# Shaping a minibinder for a Ferrimicrobium ThiS family protein

The target is a ThiS family protein from Ferrimicrobium.

Target sequence: MLVRFFGTAKALAGADSIELAVEGGTLAQLIERLGEQCGPEMKALLPFCRFANGSEVLDLSSAVPRAGELVVLPPVSGG

Starting minibinder sequence: QPVTFEDLLELLEAVDNLVEQVRRSGKSEKAKRDKEILRKIKKRFDEYYREEEKMSEAQKLLLEVIATIIAAIEELLSQ

All structures and binding effects described here are computed predictions, not experimental measurements.

## The nonpolar contacts of helices 1 and 3

Where does the binder variant Leu61Met stand relative to the starting design in binding the target? It is predicted to fall behind, so the starting design remains the parent sequence, on which the next step builds. Leu61, on binder helix 3, rests against the target's Arg50, Val57 and Leu73, and methionine reaches the same residues. The contacts alone do not explain the loss, though a flexible methionine may cost more to hold in place than a branched leucine.

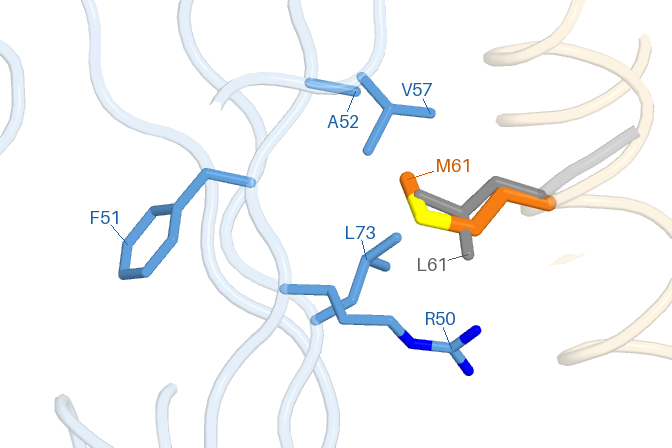
Leu61Met is shown with the old side chain in gray, the new one in orange, and target residues including Arg50, Val57 and Leu73 in blue. Dashes in these pictures mark polar contacts in a single prediction; some don't hold up in repeat predictions, and the text doesn't count them.

Suppose the binder takes Leu9Ser, on helix 1. Would that be an upgrade for binding? No, it is a large predicted downgrade, and the parent sequence stays. Leu9 lies against the target's Phe6 and Val71, whereas the serine variant cannot be placed reliably on the target. A small, polar serine probably leaves this hydrophobic patch poorly covered.

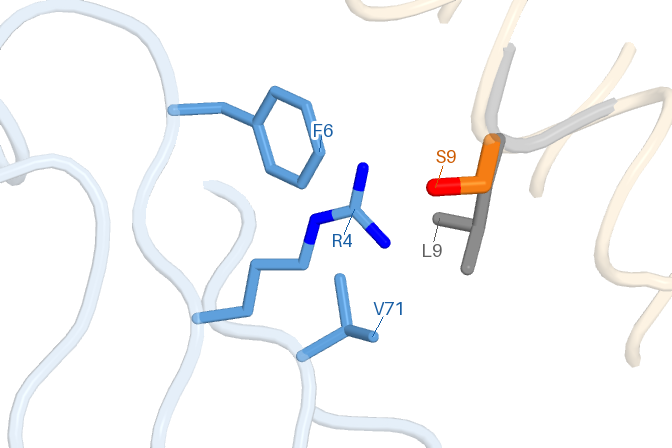
Leu9Ser is overlaid on the earlier design's pose, beside target Arg4, Phe6 and Val71.

True or false: the Ala58Gln variant binds less tightly than the parent sequence? True, it is predicted to bind far less tightly and is dropped. Ala58, on helix 3, sits against the target's loop residues Ser55 and Glu56. Glutamine meets target Glu56 and Val57 and hydrogen-bonds to the latter's backbone, but the binder shifts. Some new contacts form, while binder Phe5 leaves target Asn53 and Val71, and binder Leu61 leaves target Leu73. The longer side chain seems to fit only at the expense of packing elsewhere.

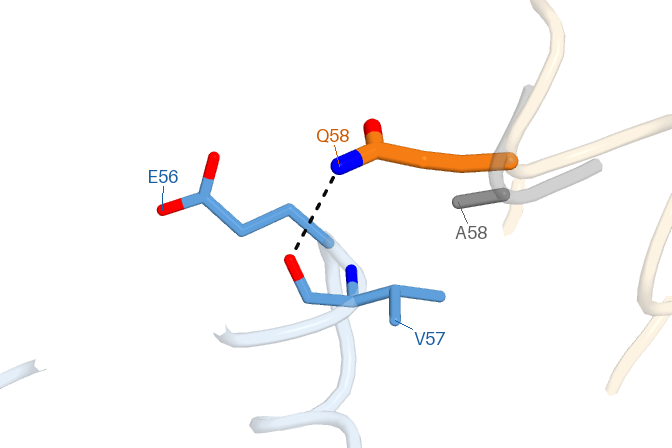
Ala58Gln appears beside target Glu56 and Val57, with the old binder laid onto the new pose.

## Helix 3 and the target's C-terminal stretch

Imagine a binder that differs from the parent sequence only by Val65Gln. How would its affinity compare? Its predicted affinity is higher, and it becomes the new parent sequence. Val65, on helix 3, only grazes the target's Arg50, Leu73 and Val76. Glutamine settles against target Leu73 and forms a hydrogen bond with the backbone of target Pro74. Its extra length and amide tip probably let it reach a polar group that valine cannot use.

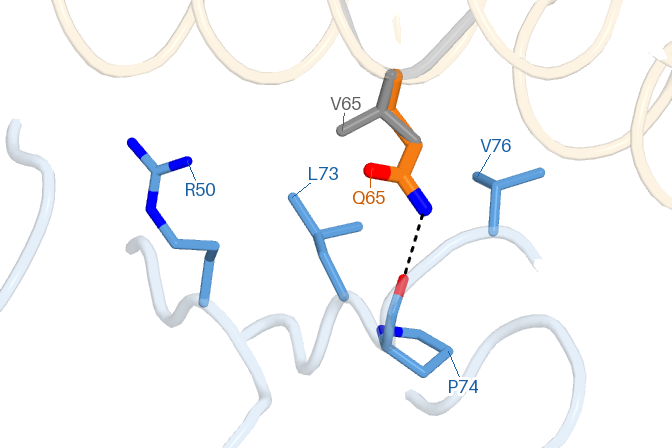
Val65Gln is shown with target Arg50, Leu73, Pro74 and Val76.

Where does Glu64Asp leave the binder relative to this parent sequence? It comes out level in predicted binding, and Glu64 is retained. This helix 3 glutamate forms a salt bridge with the target's Arg50 in the starting design, but hardly meets it in the current parent. The shorter aspartate keeps the charge and is just as marginal, so there may be little to lose.

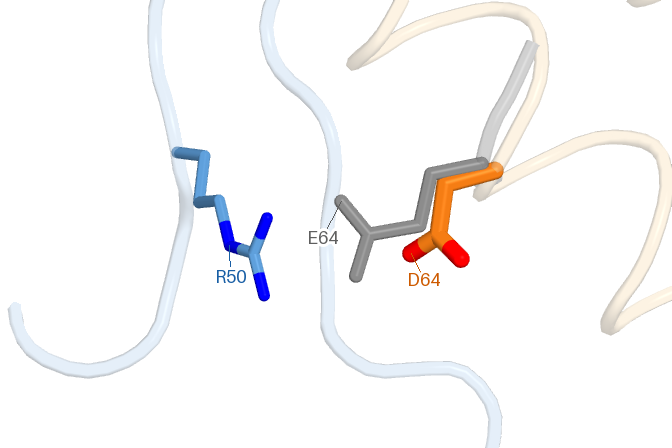
Glu64Asp is shown next to target Arg50.

## Along the helices and the loop before helix 3

Suppose Leu9Asp and Ala58Gly go in together. Would binding improve? No, the prediction is a large downgrade, and the pair is discarded. In the parent sequence, Leu9 covers target Phe6 and Val71 while Ala58 meets target Ser55 and Glu56; the variant has no dependable bound arrangement. A charge on the hydrophobic patch is a plausible cause, in line with the serine result, but this step does not separate the replacements.

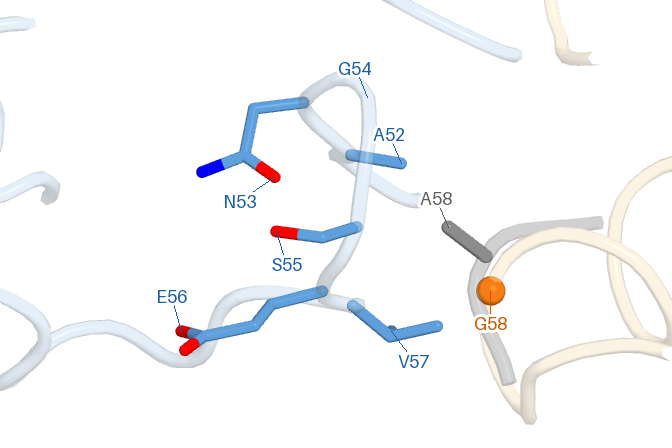
Ala58Gly is shown by the target's Ala52 to Val57 stretch, with the variant laid onto the earlier design's pose.

True or false: Glu75Tyr weakens binding? False; predicted binding is roughly equal, and the parent sequence is unchanged. Neither glutamate nor tyrosine makes a lasting contact with the target from this position late in helix 3. An aromatic ring presumably adds little without a surface to lie against.

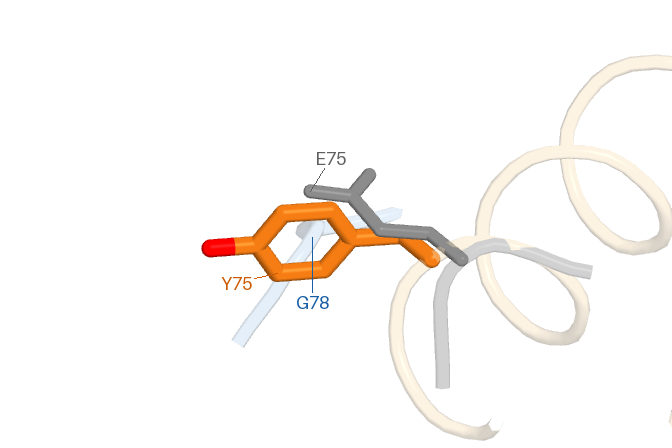
Glu75Tyr is shown with target Gly78.

If the only change is Ser56Thr, how does affinity compare? The computed affinity is about the same, so serine stays. Ser56, in the binder's loop before helix 3, brushes the target's Gly54 and Ser55, and threonine only skims Ser55. Both offer a hydroxyl on a short side chain, and the added methyl group appears to find nothing useful.

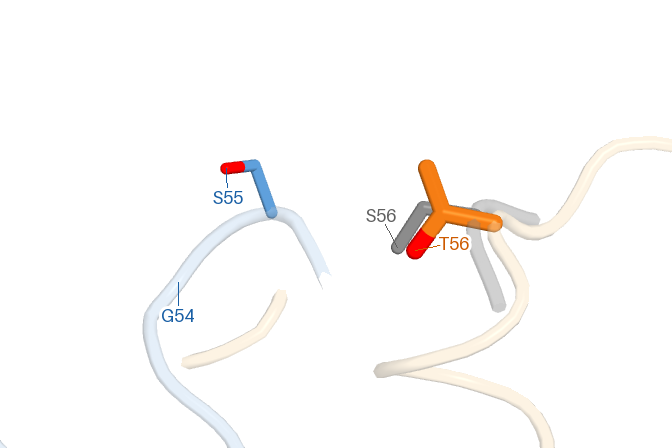
Ser56Thr is shown beside target Gly54 and Ser55.

Where does a variant with both Phe5Asn and Leu61Glu stand? It is predicted to be far behind the parent sequence and is not kept. Phe5, on helix 1, normally lies against target Asn53, Gly54 and Val71, and binder Leu61 against target Arg50, Val57 and Leu73. With both made polar, no convincing complex emerges. Glutamate could in principle pair with that arginine, but the loss of nonpolar packing probably matters more. Neither replacement can be blamed alone.

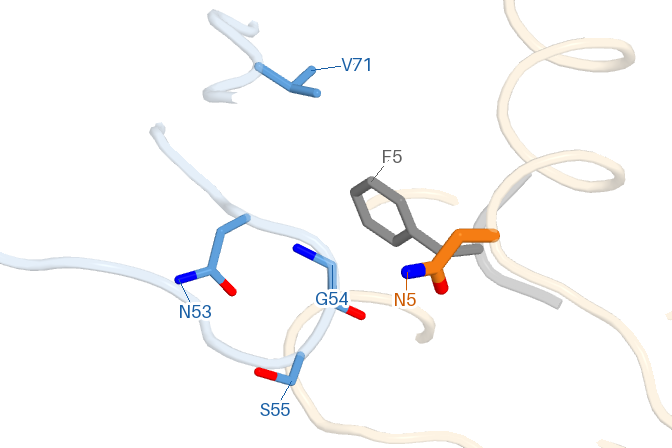
Phe5Asn is shown near target Asn53, Gly54, Ser55 and Val71, with the variant overlaid on the earlier design's pose.

Would swapping in Ala58Arg and Thr68Tyr be an upgrade? No, it is a large downgrade in modelled binding, and the parent sequence stands. Ala58 fits against target Ser55 and Glu56, and Thr68, farther along helix 3, against target Val76. The variant's position on the target is too uncertain to assign contacts. Crowding at binder position 58 would agree with the glutamine result, although the bulky tyrosine may also contribute.

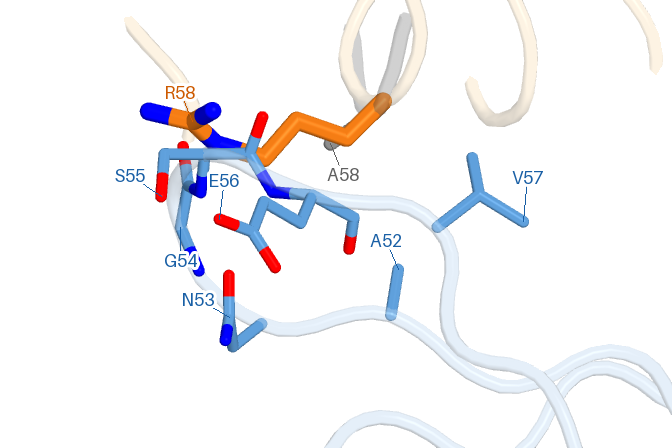
Ala58Arg is shown by target Ala52 to Val57, with the variant placed on the earlier design's pose.

True or false: the variant with Ser56Asn and Leu62Val binds less tightly than the parent sequence? False; it is predicted to bind more tightly, and both replacements join Val65Gln in the new parent sequence. Where serine made only glancing contact, Asn56 hydrogen-bonds to the backbone of target Gly54 and rests on target Ser55. On helix 3, the shorter Val62 largely gives up leucine's contact with target Leu73.

Elsewhere, binder Ala58 gains contact with target Gly54, while the binder's Phe5, Asp16 and Gln65 lose their packing against target Asn53, Phe6 and Leu73, respectively. The new backbone hydrogen bond is an appealing explanation, but neither replacement is tested alone, so the gain belongs to the pair.

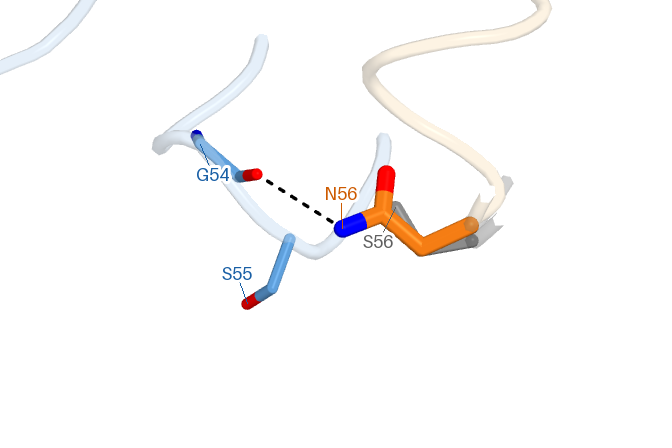
Ser56Asn is shown with target Gly54 and Ser55.

## Around the target's Gly54 loop and Pro74

Imagine that Ala58Gly is now the only change. How would affinity compare? It is expected to be roughly unchanged, and alanine is retained. Ala58 nestles against target Gly54, Ser55 and Glu56, whereas glycine makes a hydrogen bond from its own backbone to that of Ser55. Binder Phe5 also regains target Asn53, and binder Glu64 its salt bridge with target Arg50. These gains may offset the missing methyl group. The result also points toward Leu9Asp as the trouble in the earlier pairing, though the parent sequence has since changed.

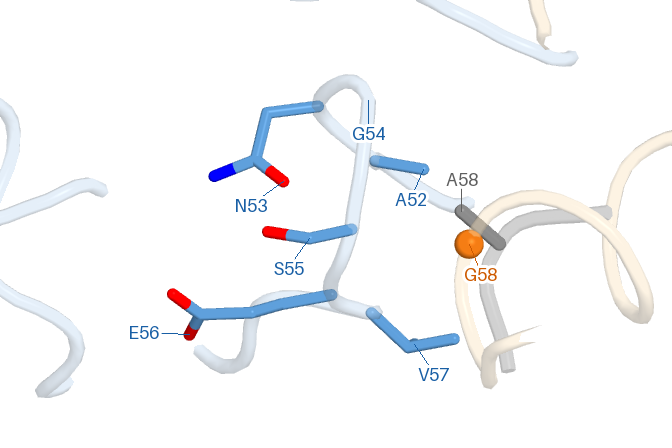
Ala58Gly is shown alongside target Ala52 to Val57.

Where does Phe5Tyr stand against the parent sequence? It is level in predicted binding and is not carried forward. Phe5 touches target Gly54 and Val71, and tyrosine keeps only Gly54. Meanwhile, binder Glu57 gains contact with target Glu56 and a backbone-to-backbone hydrogen bond with target Ser55. The site seems to accept either aromatic ring, with gains and losses about balanced.

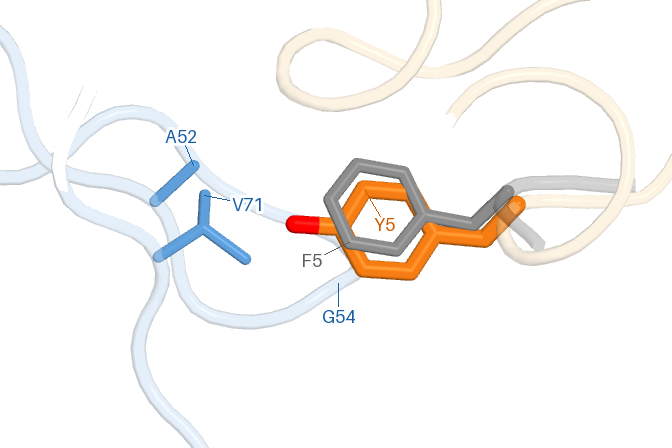
Phe5Tyr is shown with target Ala52, Gly54 and Val71.

Suppose the binder takes Gln65Met. Is that an upgrade? No, it is a predicted downgrade, so glutamine stays. In this parent sequence, Gln65 hydrogen-bonds to the backbone of target Pro74 and leans on target Val76. Methionine lies against target Leu73 instead, and binder Glu57 picks up packing against target Val57. Methionine has similar reach but no amide, which suggests that the hydrogen bond, more than length, makes glutamine useful here.

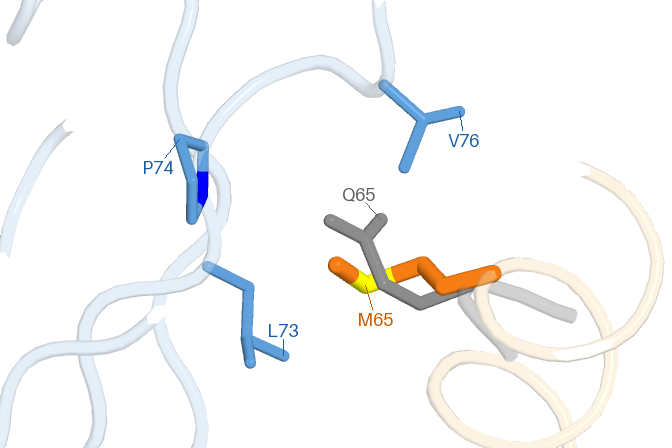
Gln65Met is shown with target Leu73, Pro74 and Val76.

True or false: Glu57Arg together with Ala58Met loosens binding? True, predicted binding is far weaker, and the pair is rejected. Binder Glu57, on helix 3, hydrogen-bonds to the backbone of target Val57, a residue that arginine scarcely reaches. Met58 extends alanine's contacts with target Gly54, Ser55 and Glu56 to Ala52 and Val57, but binder Asn56 loses its hold on target Gly54 and Ser55. Bulk at position 58 may again disturb neighboring contacts, although the charge reversal beside it could also matter.

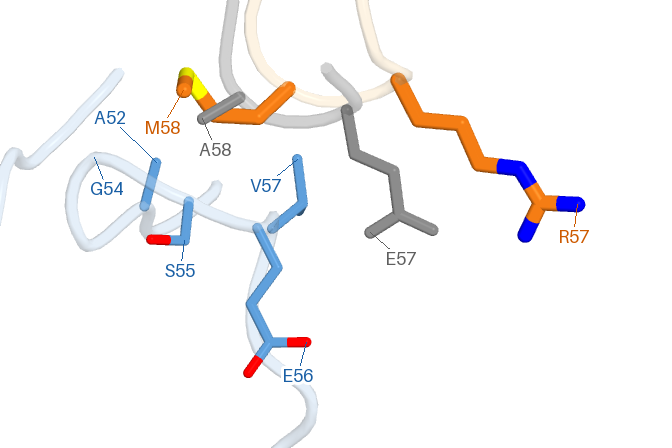
Ala58Met and Glu57Arg are shown with target Ala52, Gly54, Ser55, Glu56 and Val57.

## The target's strands and Lys10

How would affinity compare for a binder carrying both Leu9Ser and Leu61Met? Its modelled affinity is lower, and the parent sequence is kept. Ser9 still touches target Phe6 but loses Val71, while Met61 adds target Phe51 and Ala52 to leucine's partners. The binder shifts: its Phe5 moves from target Gly54 to Arg4 and Phe6, and its Asp16 and Asn56 lose their hydrogen bonds to target Gly7 and Gly54, respectively. Each replacement was unfavorable alone in the starting design. The contacts leave it unclear why this loss is milder than that of Leu9Ser there.

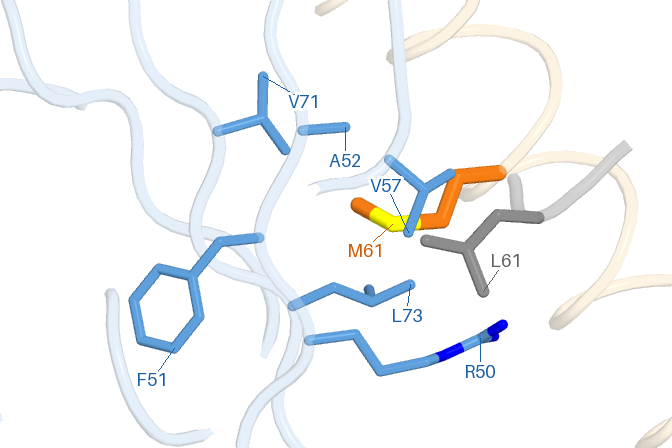
Leu61Met is shown among target Arg50, Phe51, Ala52, Val57, Val71 and Leu73.

Where does Glu13Asp stand relative to the parent sequence? It is level in predicted binding, and glutamate remains. Glu13, on helix 1, pairs with target Arg4 in the starting design, but here it forms a salt bridge with target Lys10 and lies near the like charge of the target's Asp16. Aspartate keeps the Lys10 bridge without that close approach. The lack of a gain suggests that the repulsion costs little.

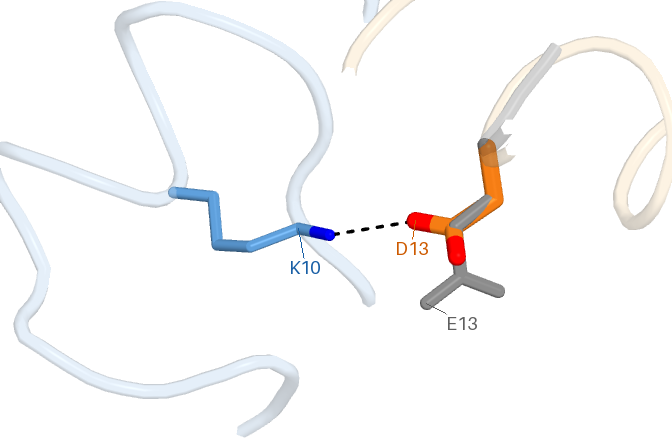
Glu13Asp is shown beside target Lys10.

## The whole interface

The best design carries Ser56Asn, Leu62Val and Val65Gln. It is predicted to bind better than the starting design, and its interface is modelled with confidence.

Final sequence: QPVTFEDLLELLEAVDNLVEQVRRSGKSEKAKRDKEILRKIKKRFDEYYREEEKMNEAQKLVLEQIATIIAAIEELLSQ

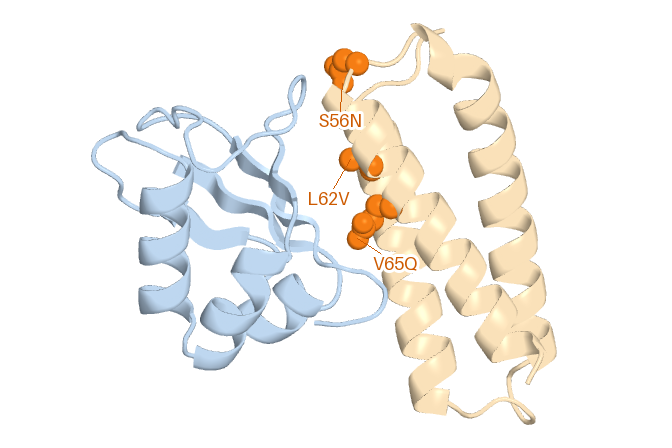
The final complex is shown with the target in pale blue, the binder in pale orange, and the side chains that differ from the start as orange spheres.

What does this target want from a binder? The predictions favor a nonpolar center. On binder helix 1, that means an aromatic ring at position 5 against target Gly54, Leu9 over target Phe6 and Val71, and Leu12 beside that same phenylalanine. On helix 3, leucine is preferred to methionine at position 61, against target Arg50, Val57 and Leu73. Binder Thr68 and Ile69 cover target Val76, although they, like Leu12, are never varied alone.

Around this center, the predictions favor polar side chains that reach the backbone of the target's loops. The clearest case is binder Gln65 with target Pro74. Binder Asn56, favored in combination with Val62, similarly reaches target Gly54, and the binder's Glu57 and Asp16 reach target Val57 and Gly7. Binder Glu6 pairs with target Arg4, and either acidic residue at binder position 13 serves target Lys10.

Binder position 58 is best kept small, as alanine or glycine, since every variant with a larger residue there fares far worse. The predictions also argue against polar replacements for Leu9, making positions 5 and 61 polar together, and trading the amide at position 65 for a nonpolar side chain.